# Designing a minibinder against a bacterial nuclear transport factor 2 family protein

We start with a helical minibinder of 83 residues that has no reliably predicted position on its target, a bacterial protein of the nuclear transport factor 2 family.

The starting binder: NELERLRRQADEVIRFKLLSPPLKNVFLYYIYHQISEYASDDPSLKEEAKKLAKEIYKKLSPEDRKDVENAAKEFKEEVEKRN

The target: MKRKQDQTHTKKKMKVIENYKMAIENSDENLLKEVFASQVRVEVPAGPSVDHPASTASYILSQVAKTAPGIRCDLTADAGNNWFFLCFEGELESQKLQAIDQVHLNNDGKIDHIIIYMRPIPVAQKFAEVIMQRLQPAR

A model of the two together, with the target as the first chain:
């Protein structure tokens, strides 16, 4: 019984992380809303790090694959203490980028904290410029 | 420490040149609302944060007002759940 409950919790957490991965890759704003806590702390590589309501966080994160078309996650790691790493690769204007999303699940199994690392620095800066321009027309 | 972090977030949002004024105002409204909810032990700060949020609210589009009202309600429920 104890092993079954532990495996069930792990499967639920991995499902949330898989849904986040797919939502990023497919620009699926509604799926992001489903996996986000009511408030999500988002730390970004080249911009302000802000606590967002789920609606704002899901909109912003849904623009990632529109900014870097074809971005995909080929590696996911469970880091313990409800932290997970997702390693993404993609391109912006024919320049390769690599990113890591460090993602935390709260006690309800919802994402409440995302830290984004991106390299190389010039591409990360360009990514920030392009994604902010995409956000402005939508408002 | 929540208040200190939120004040730092407000500074970062204010200074970030790539953020358009409408989007900047949405972020700032939500930050000041959170400050007002966390400042229960500092009535002067709580009232200042409420005043700032109210002034920003006037600058928001009708669509943005709806969004920040929903977010503020969700945040208040989360704060009450923690207490």
């Amino acid at each position: 019984m104890k092993r079954k409950q532990d495996q069930t919790h792990t499967k639920k957490k991995m499902k949330v992380i898989e849904n986040y991965k797919m939502a990023i890759e497919n620009s699926d704003e509604n799926l992001l809303k489903e996996v986000f806590a009511s408030q999500v702390r988002v730390e970004v590589p080249a911009g302000p790090s802000v606590d967002h309501p789920a609606s704002t966080a899901s909109y912003i994160l849904s623009q990632v694959a529109k900014t870097a078309p074809g971005i995909r996650c080929d590696l996911t790691a469970d880091a313990g203490n409800n932290w997970f790493f997702l390693c993404f690769e993609g391109e912006l204007e024919s320049q390769k980028l690599q990113a890591i999303d460090q993602v935390h699940l709260n006690n309800d199994g919802k994402i409440d904290h995302i830290i984004i690392y991106m390299r190389p620095i010039p591409v990360a800066q360009k990514f920030a410029e392009v994604i902010m321009q995409r956000l402005q027309p939508a408002r | 420490n929540e208040l200190e972090r939120l004040r730092r977030q407000a500074d970062e949002v204010i200074r970030f040149k790539l953020l358009s004024p409408p989007l900047k105002n949405v972020f700032l409204y939500y930050i000041y609302h959170q400050i007002s909810e966390y400042a229960s032990d500092d009535p002067s700060l709580k009232e200042e944060a409420k005043k700032l949020a109210k002034e920003i609210y006037k600058k928001l589009s009708p669509e943005d007002r709806k969004d920040v009202e929903n977010a503020a309600k969700e945040f208040k429920e989360e704060v009450e759940k923690r207490n």

However plausible they look, all structures and binding effects here are computed, not measured. Each candidate is made from the best design so far, the incumbent, and judged against it. Replacements are always in the binder, and carry forward only when a candidate becomes the incumbent.

1. We begin with L19R, which puts a charge in place of a loop leucine with no established contacts. The replacement is computed to be unfavorable. The binder still cannot be placed with confidence, so no contact explains why.

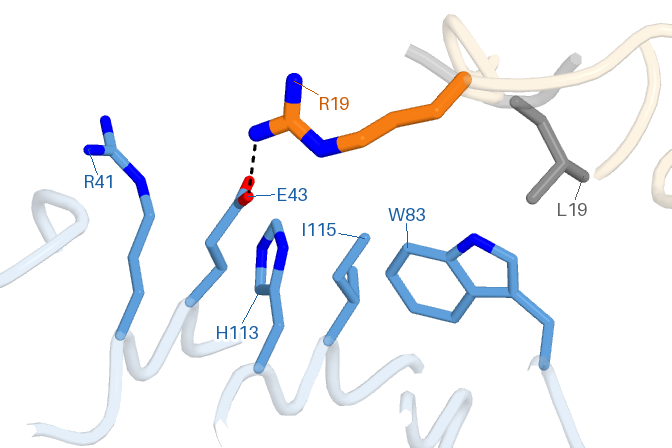
L19R near target Arg41, Glu43 and Trp83, with the old binder overlaid on the new pose, the old side chain gray, the new orange and target residues blue. Throughout, dashed lines are the polar contacts of just the one model drawn; the text follows the consensus of the predictions, so the two can differ.

2. V26A, Y30S and Q34T shorten three side chains in helix 2, none with a known partner. The modelled interface deteriorates. Placement remains uncertain, and we cannot single out a cause.

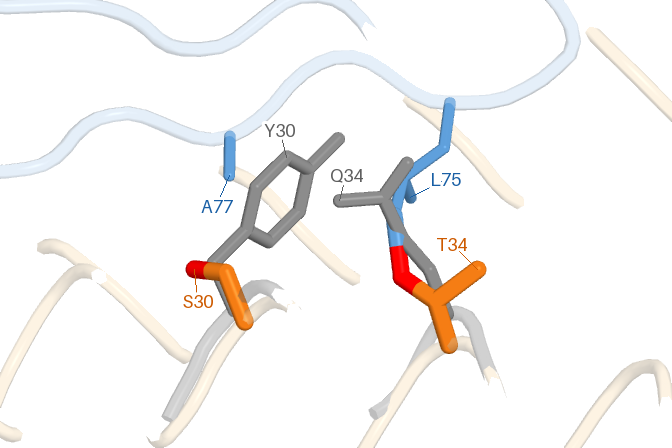
Y30S and Q34T near target Leu75 and Ala77, with the old binder overlaid on the new pose.

3. R5D reverses a charge in helix 1, while Y30N removes a ring from helix 2. Neither old residue has dependable contacts. The modelled interface improves, and this candidate becomes the incumbent. Now we have a credible pose: Asp5 forms a salt bridge with target Arg41, despite lying near the like-charged Asp51, and Asn30 rests against target Pro53. Either replacement, or both, may help settle the binder.

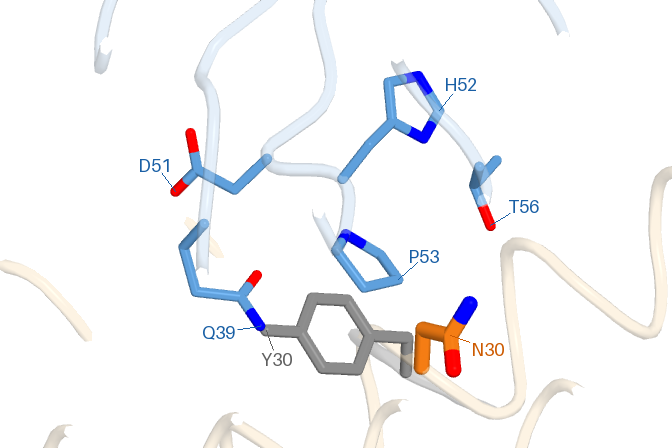
Y30N among target Gln39, Asp51, His52 and Pro53.

4. In helix 4, A71Q and E78K replace residues lying against target Pro53 and Ser38, respectively. The pair is computed to be unfavorable, and the pose becomes uncertain again. Glutamine may crowd the proline, or lysine may suit the serine less well than glutamate does.

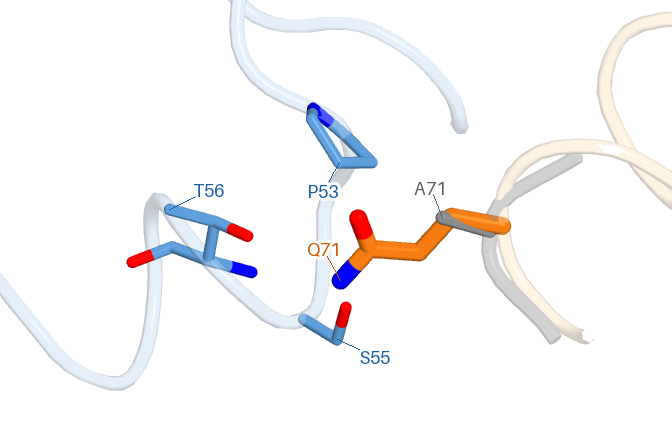
A71Q overlaid on the earlier pose, beside target Pro53, Ser55 and Thr56.

5. F16Y adds a hydroxyl to a loop ring that contacts target Ala46, Gly47, Pro48 and Met132. This is computed to be favorable, and we carry it forward. Tyr16 keeps that packing and adds a hydrogen bond to the backbone of target Ala46, the likely source of the gain.

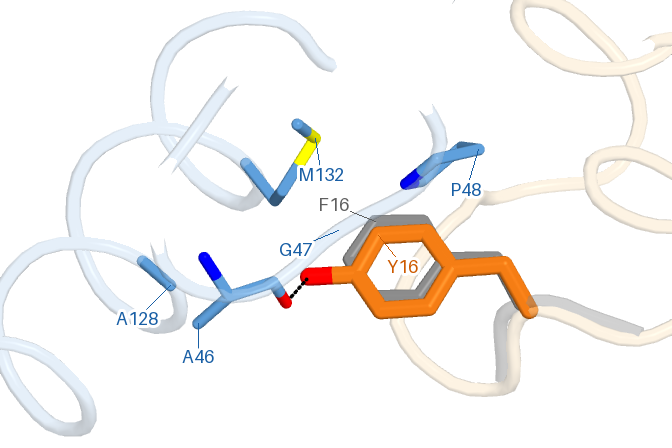
F16Y beside target Ala46, Gly47, Pro48 and Met132.

6. V13A, L23F and I31V resize side chains that touch target Pro48, Leu135 and Val50, respectively. The modelled interface deteriorates sharply, leaving no trustworthy pose. All three remain nonpolar, which suggests that shape matters, although their effects cannot be separated.

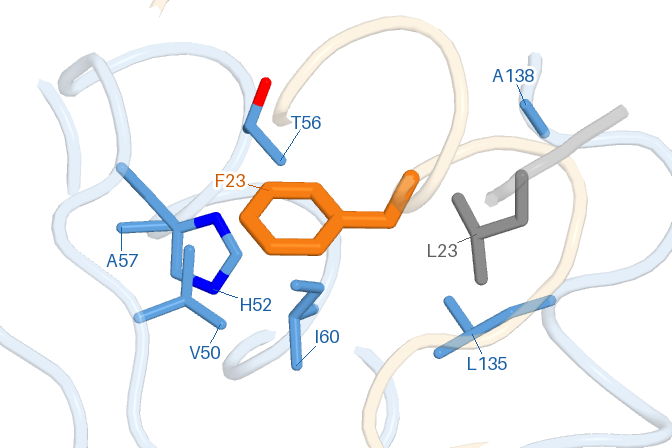
L23F overlaid on the earlier pose, near target Thr56, Ile60 and Leu135.

7. F27H changes the helix 2 ring that sits against target His52, Thr56 and Ile60. It is computed to be strongly unfavorable. His27 only grazes target Val50 and His52, while binder Leu18 and Ile31 lose their packing on target Met132 and Val50. New hydrogen bonds from helix 1 do not compensate. The smaller, more polar ring probably fills this partly hydrophobic patch poorly.

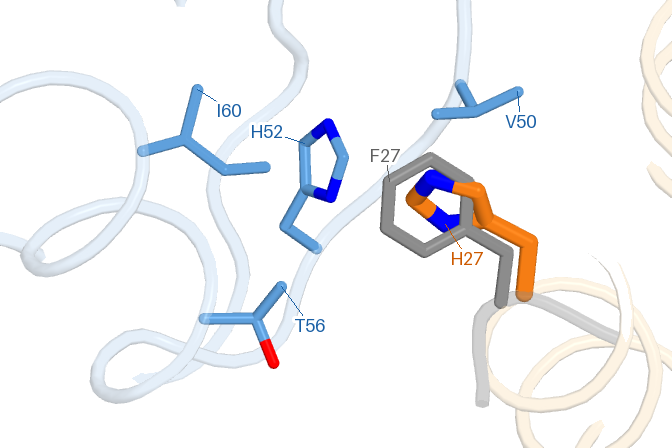
F27H with target Val50, His52, Thr56 and Ile60.

8. With D5S we remove the charge that pairs with target Arg41 and sits near target Asp51. The modelled interface is essentially unchanged, so the incumbent stays. Ser5 hydrogen bonds to the same arginine, and binder Glu2 now approaches the aspartate. The changes in attraction and repulsion may roughly cancel.

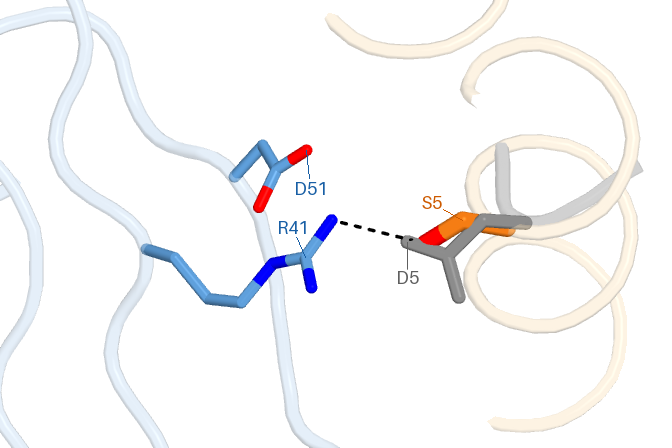
D5S beside target Arg41 and Asp51.

9. E63Y puts an aromatic ring in helix 4, where glutamate rests against target Arg139. The modelled interface improves, giving us a new incumbent. Tyr63 meets target Ser55 and the pose shifts. Binder Arg8 and Glu12 gain hydrogen bonds to the backbone of target Ser49, and the backbone of binder Leu18 bonds to target Gln136, though some helix 1 packing goes. The benefit may come from this repositioning as much as from the ring itself.

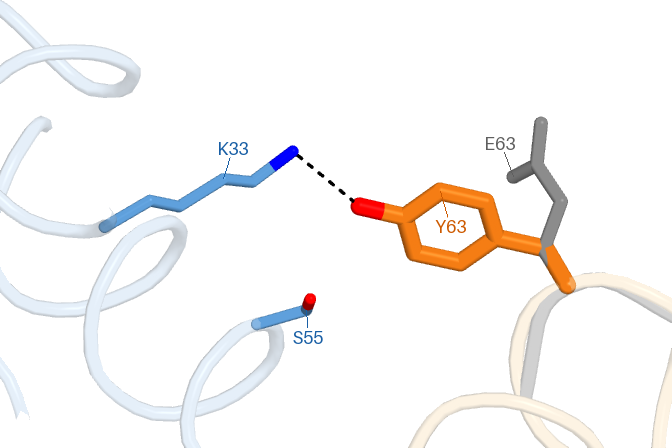
E63Y near target Lys33 and Ser55, with the old binder overlaid on the new pose.

10. Next come D5R, L18K and F27M. Asp5 pairs with target Arg41, Leu18 contacts target Glu129, Met132 and Gln136, and Phe27 covers target Val50, His52 and Thr56. Together they are computed to be unfavorable. Arg5 finds a salt bridge with target Asp51, but Lys18 hardly reaches target Met132, and Met27 lets go of target Thr56. Lost packing plausibly outweighs the new charge pairing.

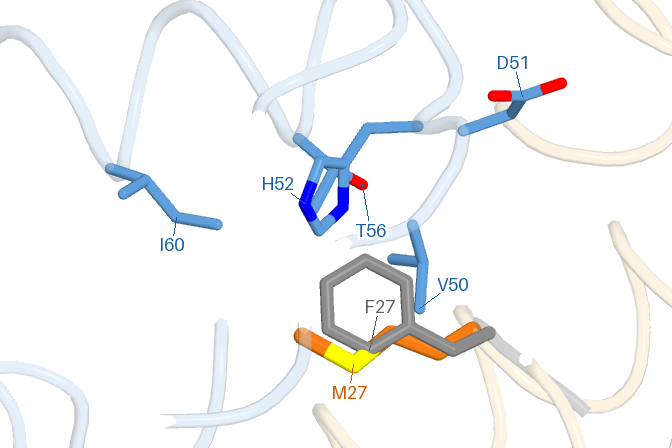
F27M among target Val50, His52, Thr56 and Ile60.

11. We revisit L19R, now with the leucine lightly brushing target Pro48 and Met132. The modelled interface deteriorates greatly, and the binder has no dependable placement. Such light contacts do not explain so large an effect. Perhaps the leucine supports its own loop, or charge is poorly tolerated in these nonpolar surroundings.

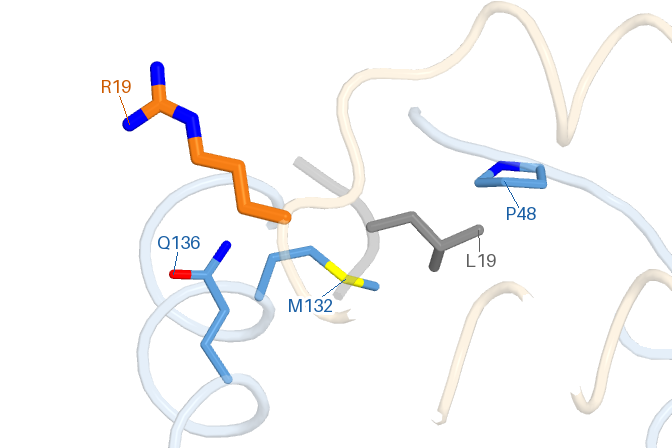
L19R overlaid on the earlier pose, near target Pro48, Met132 and Gln136.

12. I31L moves a side-chain branch at a helix 2 position with no consistent target contact. The result is computed to be unfavorable. Leu31 reaches target Val50, but binder Arg8 and Glu12 lose their hydrogen bonds to target Ser49. The contacts gained apparently fall short of those given up.

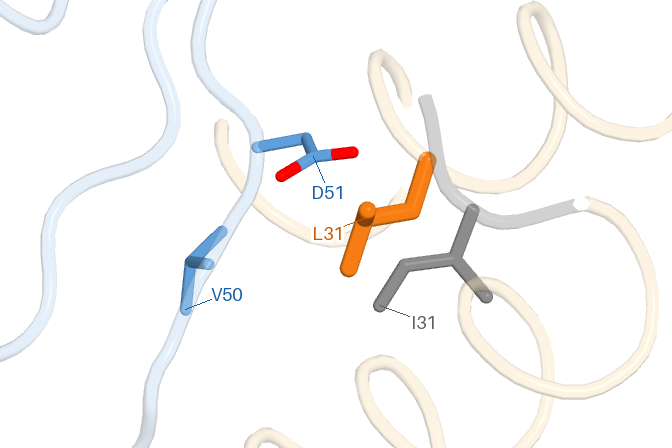
I31L beside target Val50 and Asp51.

13. R8Y replaces a helix 1 arginine that bonds to the backbone of target Ser49 while lying near the positive target Arg41. Here the modelled interface deteriorates markedly. Tyr8 finds no lasting partner, and binder Glu12 and Leu18 also lose hydrogen bonds. In this pose, the arginine's bond seems worth the nearby repulsion.

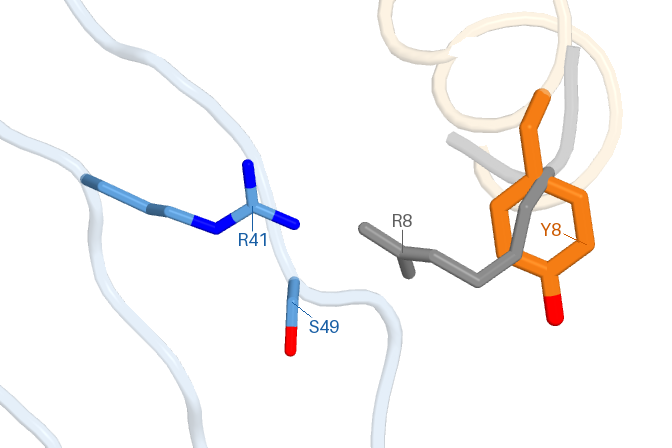
R8Y with target Arg41 and Ser49.

14. P22L and L23E alter the start of helix 2, where proline touches target Arg139 and leucine touches target Ile60. This candidate is computed to be highly unfavorable, and its pose is unresolved. Burying a carboxylate against isoleucine would be costly, though losing the proline could also disturb the helix entrance.

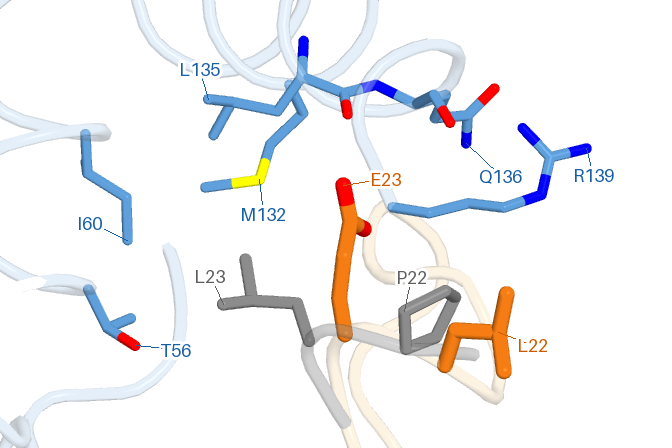
P22L and L23E overlaid on the earlier pose, near target Ile60, Leu135 and Arg139.

15. Y63F and D64A remove polar groups from helix 4, where Tyr63 lies against target Ser55 and Asp64 just reaches target Arg139. The modelled interface deteriorates severely, with no reliable pose remaining. The hydroxyl, the carboxylate or both may matter more than their modest contacts suggest.

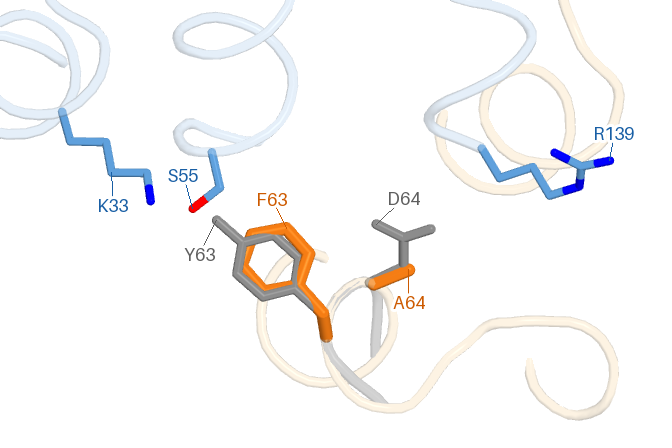
Y63F and D64A overlaid on the earlier pose, near target Lys33, Ser55 and Arg139.

16. E74R reverses the charge of a helix 4 glutamate that hydrogen bonds to the side chain and backbone of target Ser38. The reversal is computed to be unfavorable. Arg74 makes no persistent contact, and binder Leu18 and Leu23 lose contacts too. This target loop probably prefers a hydrogen bond acceptor, a role arginine's side chain cannot fill.

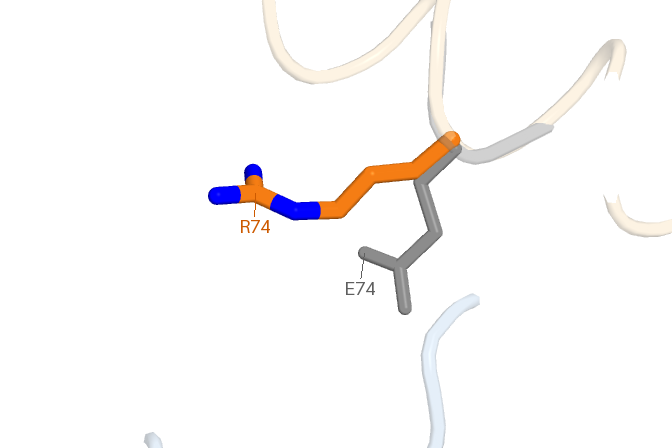
E74R with the old binder overlaid on the new pose and no target residue near enough to draw.

17. N30I puts a branched hydrocarbon where asparagine rests on target Pro53 and hydrogen bonds to target Gln39 and the Asp51 backbone. The modelled interface deteriorates steeply, and the binder's position becomes uncertain. Isoleucine's side chain cannot make those bonds, so the amide is likely an important anchor.

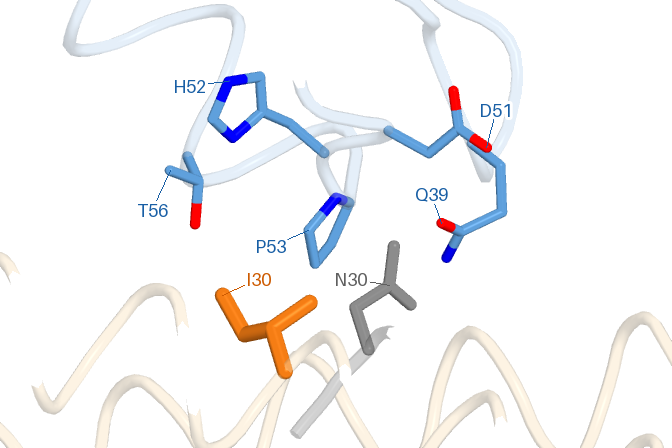
N30I among target Gln39, Asp51, His52 and Pro53.

18. R8V tries a small nonpolar residue in place of the arginine that bonds to target Ser49 near target Arg41. It is computed to be unfavorable. Val8 has no regular partner, the pose shifts, and binder Glu12 and Leu18 lose hydrogen bonds, although other contacts appear. As with tyrosine, the cost may lie in disrupting this set of bonds.

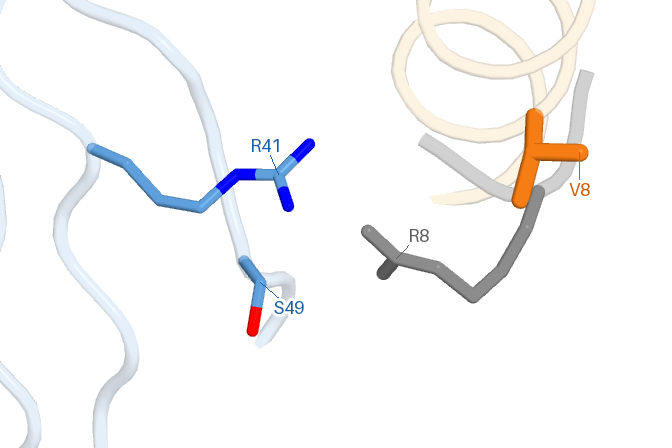
R8V with target Arg41 and Ser49.

19. This candidate combines D5R, V26L and I31L. Asp5 pairs with target Arg41, Val26 touches target Pro53 and Thr56, and Ile31 has no stable partner. The modelled interface improves, and all three are kept. Arg5 forms a salt bridge with target Asp51 while lying against the like-charged Arg41, Leu26 skims target Thr56 and Arg139, and Leu31 meets target Val50. Binder Leu6, Gln9 and Tyr16 gain contacts as Arg8 and Glu12 release the backbone of target Ser49. I31L was unfavorable alone, as was a different combination containing D5R, so the gain may reflect V26L or the three acting together.

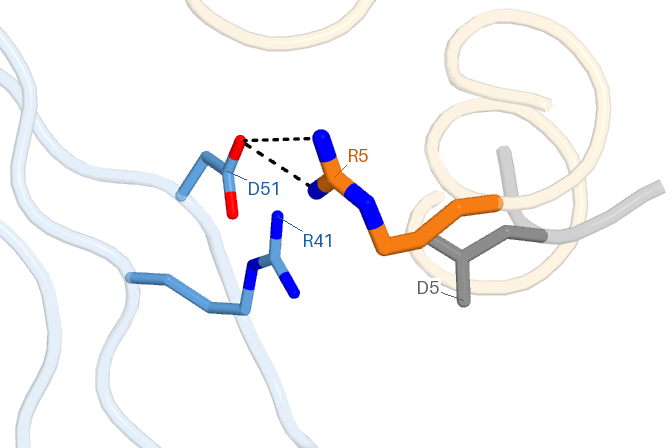
D5R beside target Arg41 and Asp51.

That candidate is our best overall, with a confidently modelled interface that is computed to be far more favorable than the start. It carries F16Y, V26L, Y30N, I31L and E63Y, while position 5 has returned to its original arginine.

The final binder: NELERLRRQADEVIRYKLLSPPLKNLFLYNLYHQISEYASDDPSLKEEAKKLAKEIYKKLSPYDRKDVENAAKEFKEEVEKRN

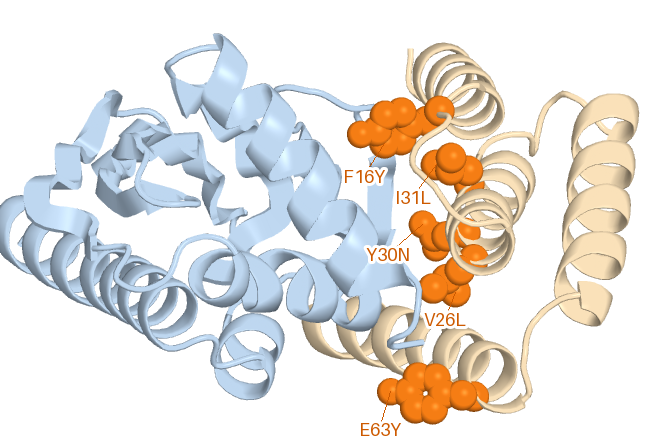
The whole final complex, with the target pale blue, the binder pale orange and side chains that differ from the start as orange spheres.

So what does this target want? The predictions favor a hydrophobic center: Phe27 against target His52, Thr56 and Ile60, Leu23 against target Leu135 and Gln136, and Leu18 against target Ala128, Glu129 and Met132. Beside it, they favor side chains that both pack and bond to exposed backbone. Tyr16 does this at the target's Ala46 loop, and Asn30 along the target strand carrying Asp51 and Pro53, which binder Gln9 also engages.

In helix 4, the predictions favor tyrosine at 63 and glutamate over arginine at 74. The final model also places a small Ala71 on target Pro53, Asp64 and Asp67 against target Arg139, and Glu78 at target Ser38, though none of these is tested alone. Binder positions 5 and 31 appear to depend on context.

The predictions argue against histidine at binder position 27, isoleucine at 30 and arginine at 19, and, less certainly, against charges at 18 and 23. Tyrosine and valine at 8 are disfavored too, at least in the pose where arginine bonds to the target backbone.